A methionine lying on a strand, within reach of two antibody loops, marks this site on a bacterial N-acetyltransferase. The binder is an antibody Fv. Every structure and binding effect described here is predicted by a model, and none has been measured.

Target: MRMRKPPPLTSDSMSNPSSGHPVVLNEDKRRFEANVDGSLAVAEFIKTKDKLILTHTEVPPALSGKGIASLLAKTALQYARSSGLRVMPLCPFMAGYMARHPEWESLLVPGINVA

Starting antibody: VH: EVQLVESGGGLVQPGGSLRLSCAASGFTADVTIDNWVRQAPGKGLEWVGDIIGYEGGGTTHYAESVKGRFTISRDDSKNSLYLQMNSLKTEDTAVYYCARTGIYEESGVFSPIKDAPWGQGTTVTVSS VL: DIVMTQTPLSLSVTPGQPASISCKSSQSLSNGYGPAQLNWVLQKPGQSPQRLIFEVSKRASGVPDRFSGSGSGTDFTLKISRVEAEDVGVYYCMQRFGSRTFGQGTKLEIK

Here is the predicted structure of the unmutated complex.
Amino acid sequence: MRMRKPPPLTSDSMSNPSSGHPVVLNEDKRRFEANVDGSLAVAEFIKTKDKLILTHTEVPPALSGKGIASLLAKTALQYARSSGLRVMPLCPFMAGYMARHPEWESLLVPGINVA
Amino acid sequence: EVQLVESGGGLVQPGGSLRLSCAASGFTADVTIDNWVRQAPGKGLEWVGDIIGYEGGGTTHYAESVKGRFTISRDDSKNSLYLQMNSLKTEDTAVYYCARTGIYEESGVFSPIKDAPWGQGTTVTVSS
Amino acid sequence: DIVMTQTPLSLSVTPGQPASISCKSSQSLSNGYGPAQLNWVLQKPGQSPQRLIFEVSKRASGVPDRFSGSGSGTDFTLKISRVEAEDVGVYYCMQRFGSRTFGQGTKLEIK
């Protein structure tokens, strides 16, 4: 086995399955998946012609505190941006993430405040 | 006035099935966020599951106690939410509430529904 | 499932006095990034439940400012600064982070 330096936290490897670090888009189940050490974290969505509606985020306790939910969020938002989709963050975590990361604000659908 | 009315409760034997309905009136919504919550006699509230829906699609999520036995669905043409309950157990005896909120679109702006009450509940009794 | 434990399960309060209800989760409701996913719901006698607090400390529309929520991680609190007769009922905390679960409820009564 050879082990090299870990990938950067915010680089291309966080959203690129070819780099071995893996948020995977599962179109059939309508979710982004991060499988980390056998534990599966997910961000579920509904995709329409012009929107990505982020409905649920679930991170197993074993993955808590490892930045996995933020990795899912960033990947979903990068996907929405590259796909020309606006974002409707109905999941409380995703709404909070976007509130704390204003670089994604331009993707928000206007006028949403669901709690 | 926004109203939710649950129906379909009744007496059923263990192992049986029952279908609950929740009819919404006074709603206009493009995205709906619908929950089922139950309350056993003399007990607290227990979330059963939800469906978040847009244009005939939806994602569902369920409490562990009902996964594989209960299915949430909706019929947009009737503005109705359903709970299909299969393989019922005595511990499923409860008053079942629906709660709906939603988002409507007007001129490119998305806004929450002004009122999102809970329904009055419908009683399910699972007993031999 | 995340277990939510409320204390006390019952309290009796003289009108005008404060009340405090604790809610503890079996695991952290923080994911290292977002606000804790903790709500408070009130069920008044003979009524359906109603929303009070979401995201730990945000009051729902129409909820008086004598209600406040606080906490983080696994420990959360609902406070009523001056209890009024209309506040009687059962208060539930609920986590919305994963599969949603409620606490057992705290019954508030007037002395």

H: and L: mark the antibody's heavy and light chains, each numbered sequentially. Target residues, such as that methionine, M88, have no prefix. Each mutant is made from and compared with the working design, initially the starting antibody.

## H:G57M

Problem: H:G57, in CDR-H2, only grazes R30. What does a methionine do here?

Solution: The replacement is computed to be favorable and enters the working design. H:M57 rests on I46, the pose shifts, and the L:N31 backbone gains a hydrogen bond to R100. The side chain probably covers nonpolar surface that glycine cannot reach.

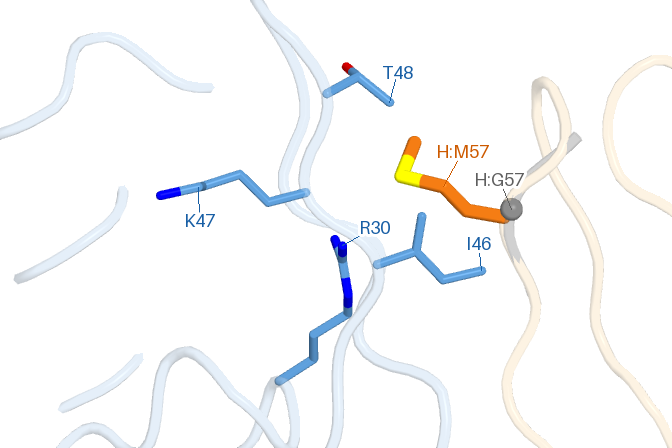
H:G57M near R30, I46 and T48, with the old residue gray, the new one orange and target residues blue. Dashes in these pictures mark polar contacts in a single prediction; the text goes by what most predictions agree on, which may be fewer bonds.

## H:M57E

Problem: H:M57 lies against I46. How does glutamate compare?

Solution: It ranks lower, so methionine stays. H:E57 still touches I46 and forms a salt bridge with R30, but the L:N31 bond to R100 disappears. The ion pair may not repay the cost of placing a charge beside isoleucine.

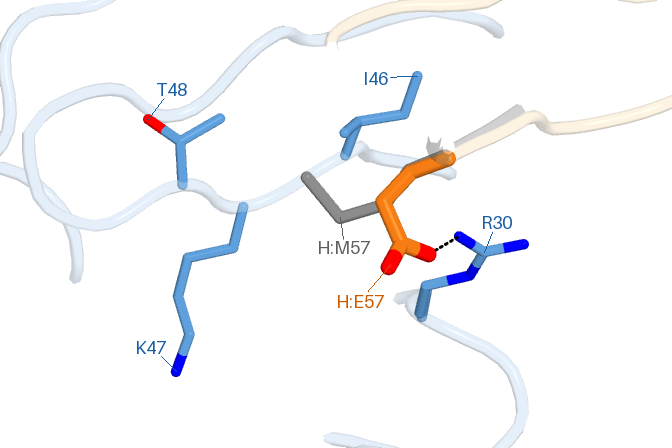
H:M57E with R30, I46 and T48.

## H:I52Y

Problem: H:I52, in CDR-H2, sits against the strand residue T55. What follows from a tyrosine?

Solution: The predicted effect is negative. H:Y52 reaches both T55 and L90, but the pose moves and hydrogen bonds to K51 and R100 are lost. The ring may be too bulky to leave its neighbors in place.

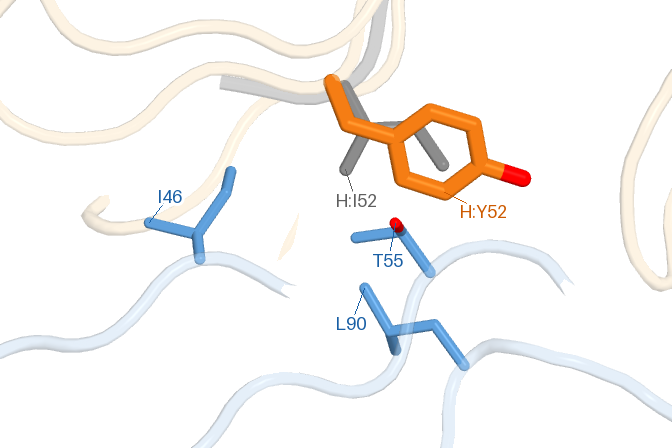
H:I52Y with I46, T55 and L90.

## H:Y54M

Problem: H:Y54, also in CDR-H2, touches I46, T48 and I53 and hydrogen-bonds to K51. How does methionine fare?

Solution: This mutant comes out behind in the prediction. H:M54 retains only T48. Tyrosine likely suits this spot because its broad ring spans several side chains while its hydroxyl offers a polar partner.

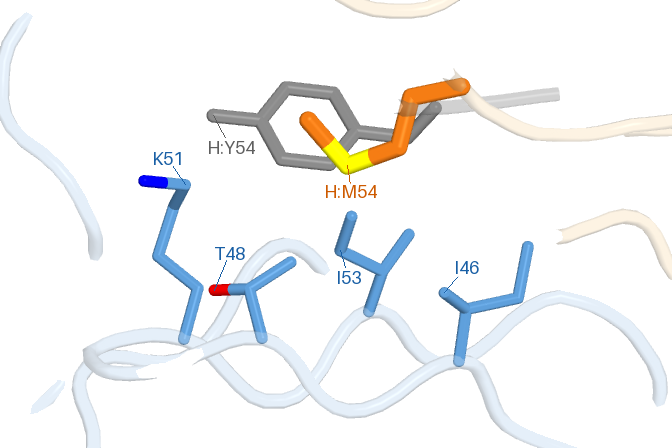
H:Y54M among I46, T48, K51 and I53.

## H:G108V

Problem: H:G108, in CDR-H3, just brushes P110. What happens with valine?

Solution: Valine is computed to be unfavorable. It finds no lasting target contact, and the pose shifts. The contacts leave the cause unclear, though the loop may need glycine's flexibility.

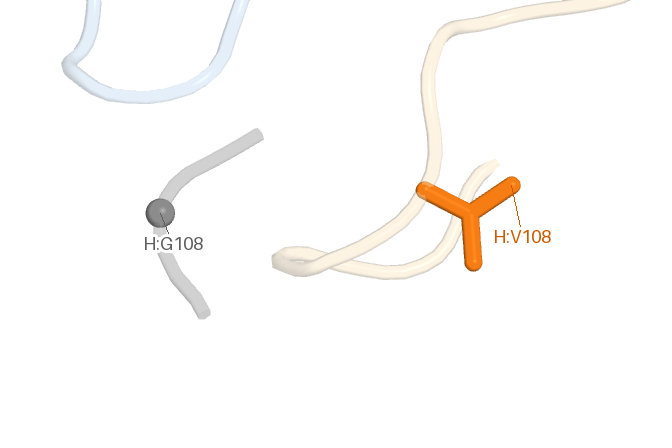
H:G108V, with the old binder laid onto the new pose and no target residue close enough to draw.

## H:F110I

Problem: H:F110, in CDR-H3, contacts K51, M88, V109 and I112, and shares a backbone hydrogen bond with P110. What does isoleucine change?

Solution: The mutant ranks lower. H:I110 keeps the three hydrophobic partners but loses K51 and the P110 bond, and two other hydrogen bonds vanish as the pose shifts. The ring's size and shape seem to matter beyond hydrophobicity alone.

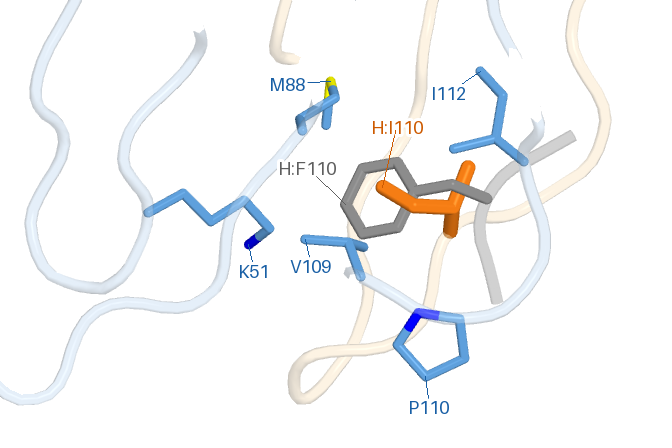
H:F110I with K51, M88, V109, P110 and I112.

## H:I103D

Problem: H:I103, in CDR-H3, leans on the loop residue I112. What is the effect of aspartate?

Solution: It comes out far behind in the prediction. H:D103 has no stable target partner, the pose changes, and H:F110 loses K51, M88 and V109. A charge probably disrupts this largely hydrophobic cluster.

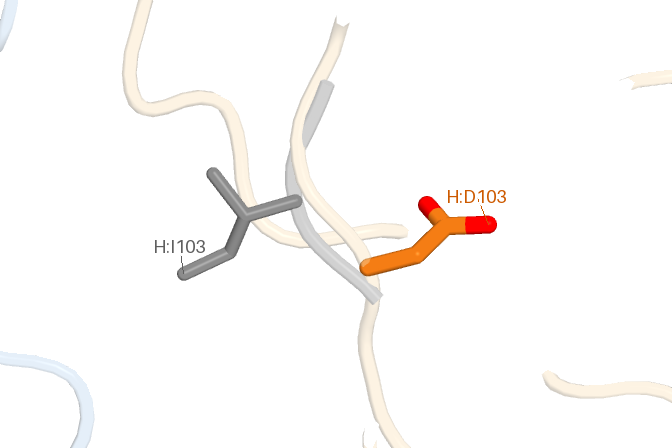
H:I103D, with the old binder laid onto the new pose and no target residue near enough to show.

## L:Q37Y

Problem: L:Q37, in CDR-L1, touches P92 in a target helix. How does tyrosine compare?

Solution: The predicted effect is positive, and the working design takes it up. L:Y37 touches P92 and N113, and the heavy chain gains contacts with I112 and V114 while losing hydrogen bonds to K51 and P110. Aromatic rings sit well against proline, and the added packing may outweigh those losses.

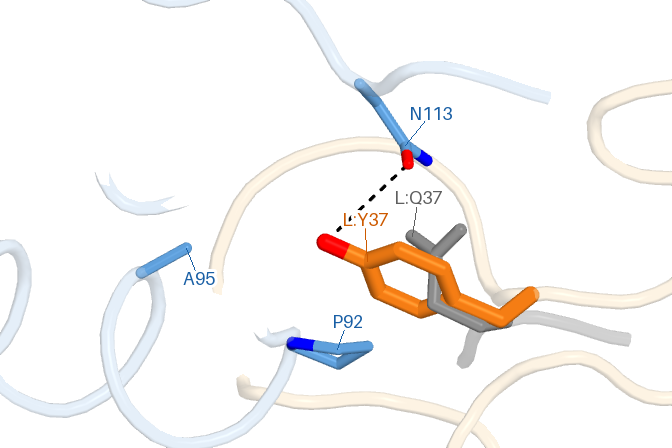
L:Q37Y with P92, A95 and N113.

## H:I33F

Problem: H:I33, in CDR-H1, now meets V114. What does phenylalanine do?

Solution: The ranking is about the same, and isoleucine stays. H:F33 contacts L90 as well as V114, while L:R96 loses a hydrogen bond to N113. Gain and loss may cancel.

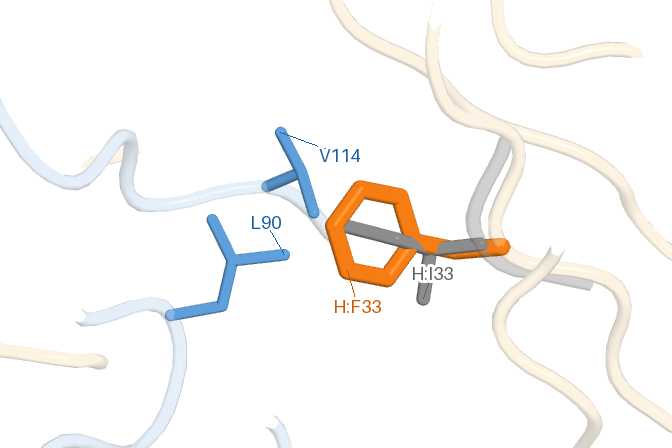
H:I33F beside L90 and V114.

## L:S99L

Problem: L:S99, in CDR-L3, has no persistent contact with the target. What happens with leucine?

Solution: Leucine comes out ahead in the prediction and is carried forward. L:L99 lies against H56, plausibly covering a ring that serine is too short to reach. Elsewhere, the bond between H:F110 and P110 returns, while a hydrogen bond to T55 and heavy-chain contacts with V114 drop away.

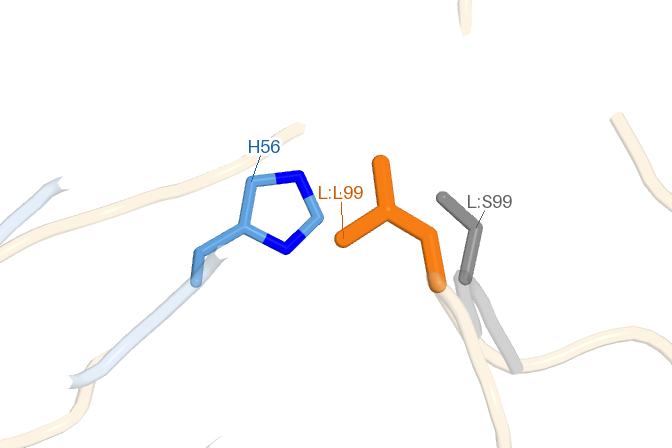
L:S99L next to H56.

## H:G53A

Problem: H:G53, in CDR-H2, lacks a consistent target partner. What does adding a methyl group do?

Solution: The mutant ranks higher and becomes the working design. H:A53 has no steady partner either, so contacts do not explain the result. Alanine might restrain the loop in a useful shape.

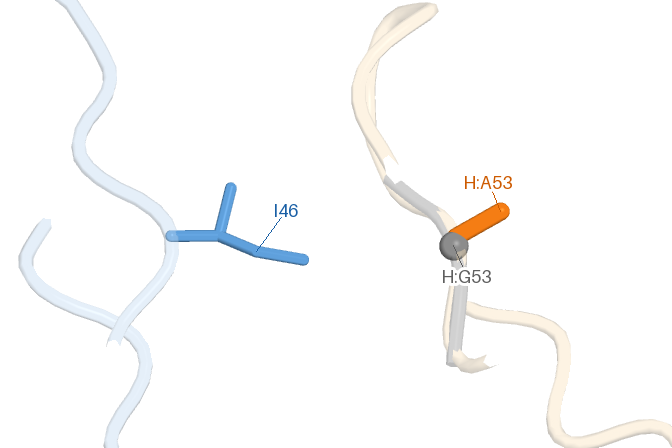
H:G53A with I46.

## L:F97R

Problem: L:F97, in CDR-L3, rests on P92. How does arginine fare?

Solution: Arginine is computed to be unfavorable. It only skims P92, and L:N31 loses its hydrogen bond to that proline's backbone. A flat nonpolar ring likely fits proline better than a flexible, charged chain.

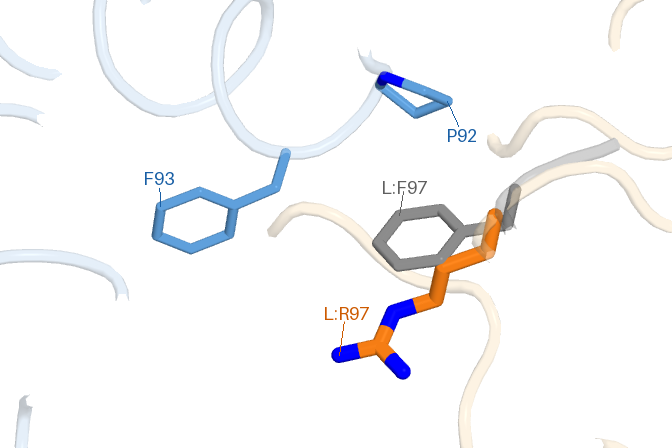
L:F97R near P92 and F93.

## H:I52E

Problem: H:I52 still contacts T55. What follows from a glutamate?

Solution: The predicted effect is strongly negative. No reliable pose emerges, so new contacts cannot be assigned. Taken with the tyrosine result, this suggests that the position favors a compact nonpolar side chain.

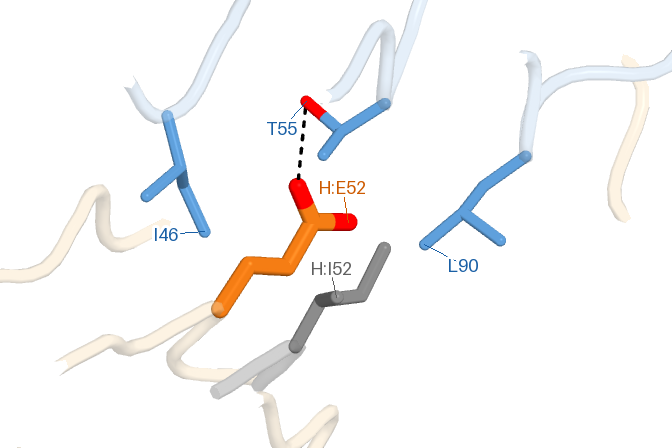
H:I52E with I46, T55 and L90.

## L:Y33N

Problem: L:Y33, in CDR-L1, lies against the helix residue A99. What does asparagine change?

Solution: The prediction is essentially level, and tyrosine is retained. L:N33 touches A99 and A115 and hydrogen-bonds to the backbones of V114 and A115. These bonds may merely compensate for bonds to water that they replace.

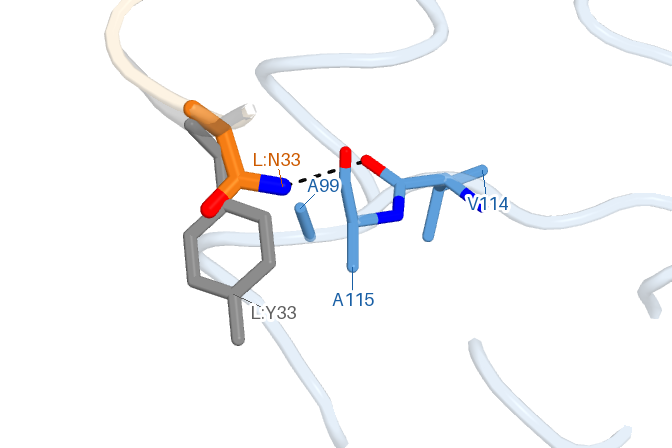
L:Y33N with A99, V114 and A115.

## The resulting design

The best design overall carries H:G53A/H:G57M/L:Q37Y/L:S99L and ranks far higher than the starting antibody, with a confidently predicted interface.

Final antibody: VH: EVQLVESGGGLVQPGGSLRLSCAASGFTADVTIDNWVRQAPGKGLEWVGDIIAYEGMGTTHYAESVKGRFTISRDDSKNSLYLQMNSLKTEDTAVYYCARTGIYEESGVFSPIKDAPWGQGTTVTVSS VL: DIVMTQTPLSLSVTPGQPASISCKSSQSLSNGYGPAYLNWVLQKPGQSPQRLIFEVSKRASGVPDRFSGSGSGTDFTLKISRVEAEDVGVYYCMQRFGLRTFGQGTKLEIK

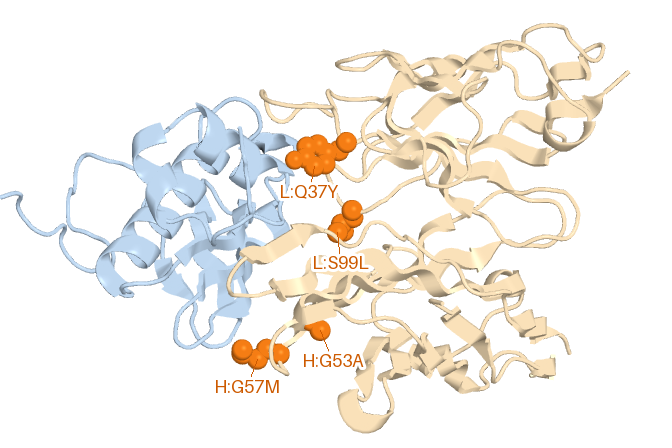
The whole final complex, with the target pale blue, the binder pale orange and side chains that differ from the start as orange spheres.

Along the target's strands, the predictions favor a compact hydrophobic H:I52 on T55, an aromatic H:Y54 that can hydrogen-bond to K51, and a long nonpolar H:M57 over I46. Within that antibody loop, H:A53 is preferred to glycine. Around M88, V109 and I112, they favor the ring of H:F110, with a hydrophobic H:I103 and a flexible H:G108 in the same loop. In the light chain, they favor aromatic L:Y37 and L:F97 on P92, and a nonpolar L:L99 on H56.

The predictions argue against introducing charge at H:I52, H:M57, H:I103 or L:F97, even where a salt bridge forms. They also disfavor a bulky ring at H:I52 and the loss of the ring at H:Y54 or H:F110. Extra contacts alone, as at H:I33 and L:Y33, need not improve predicted binding.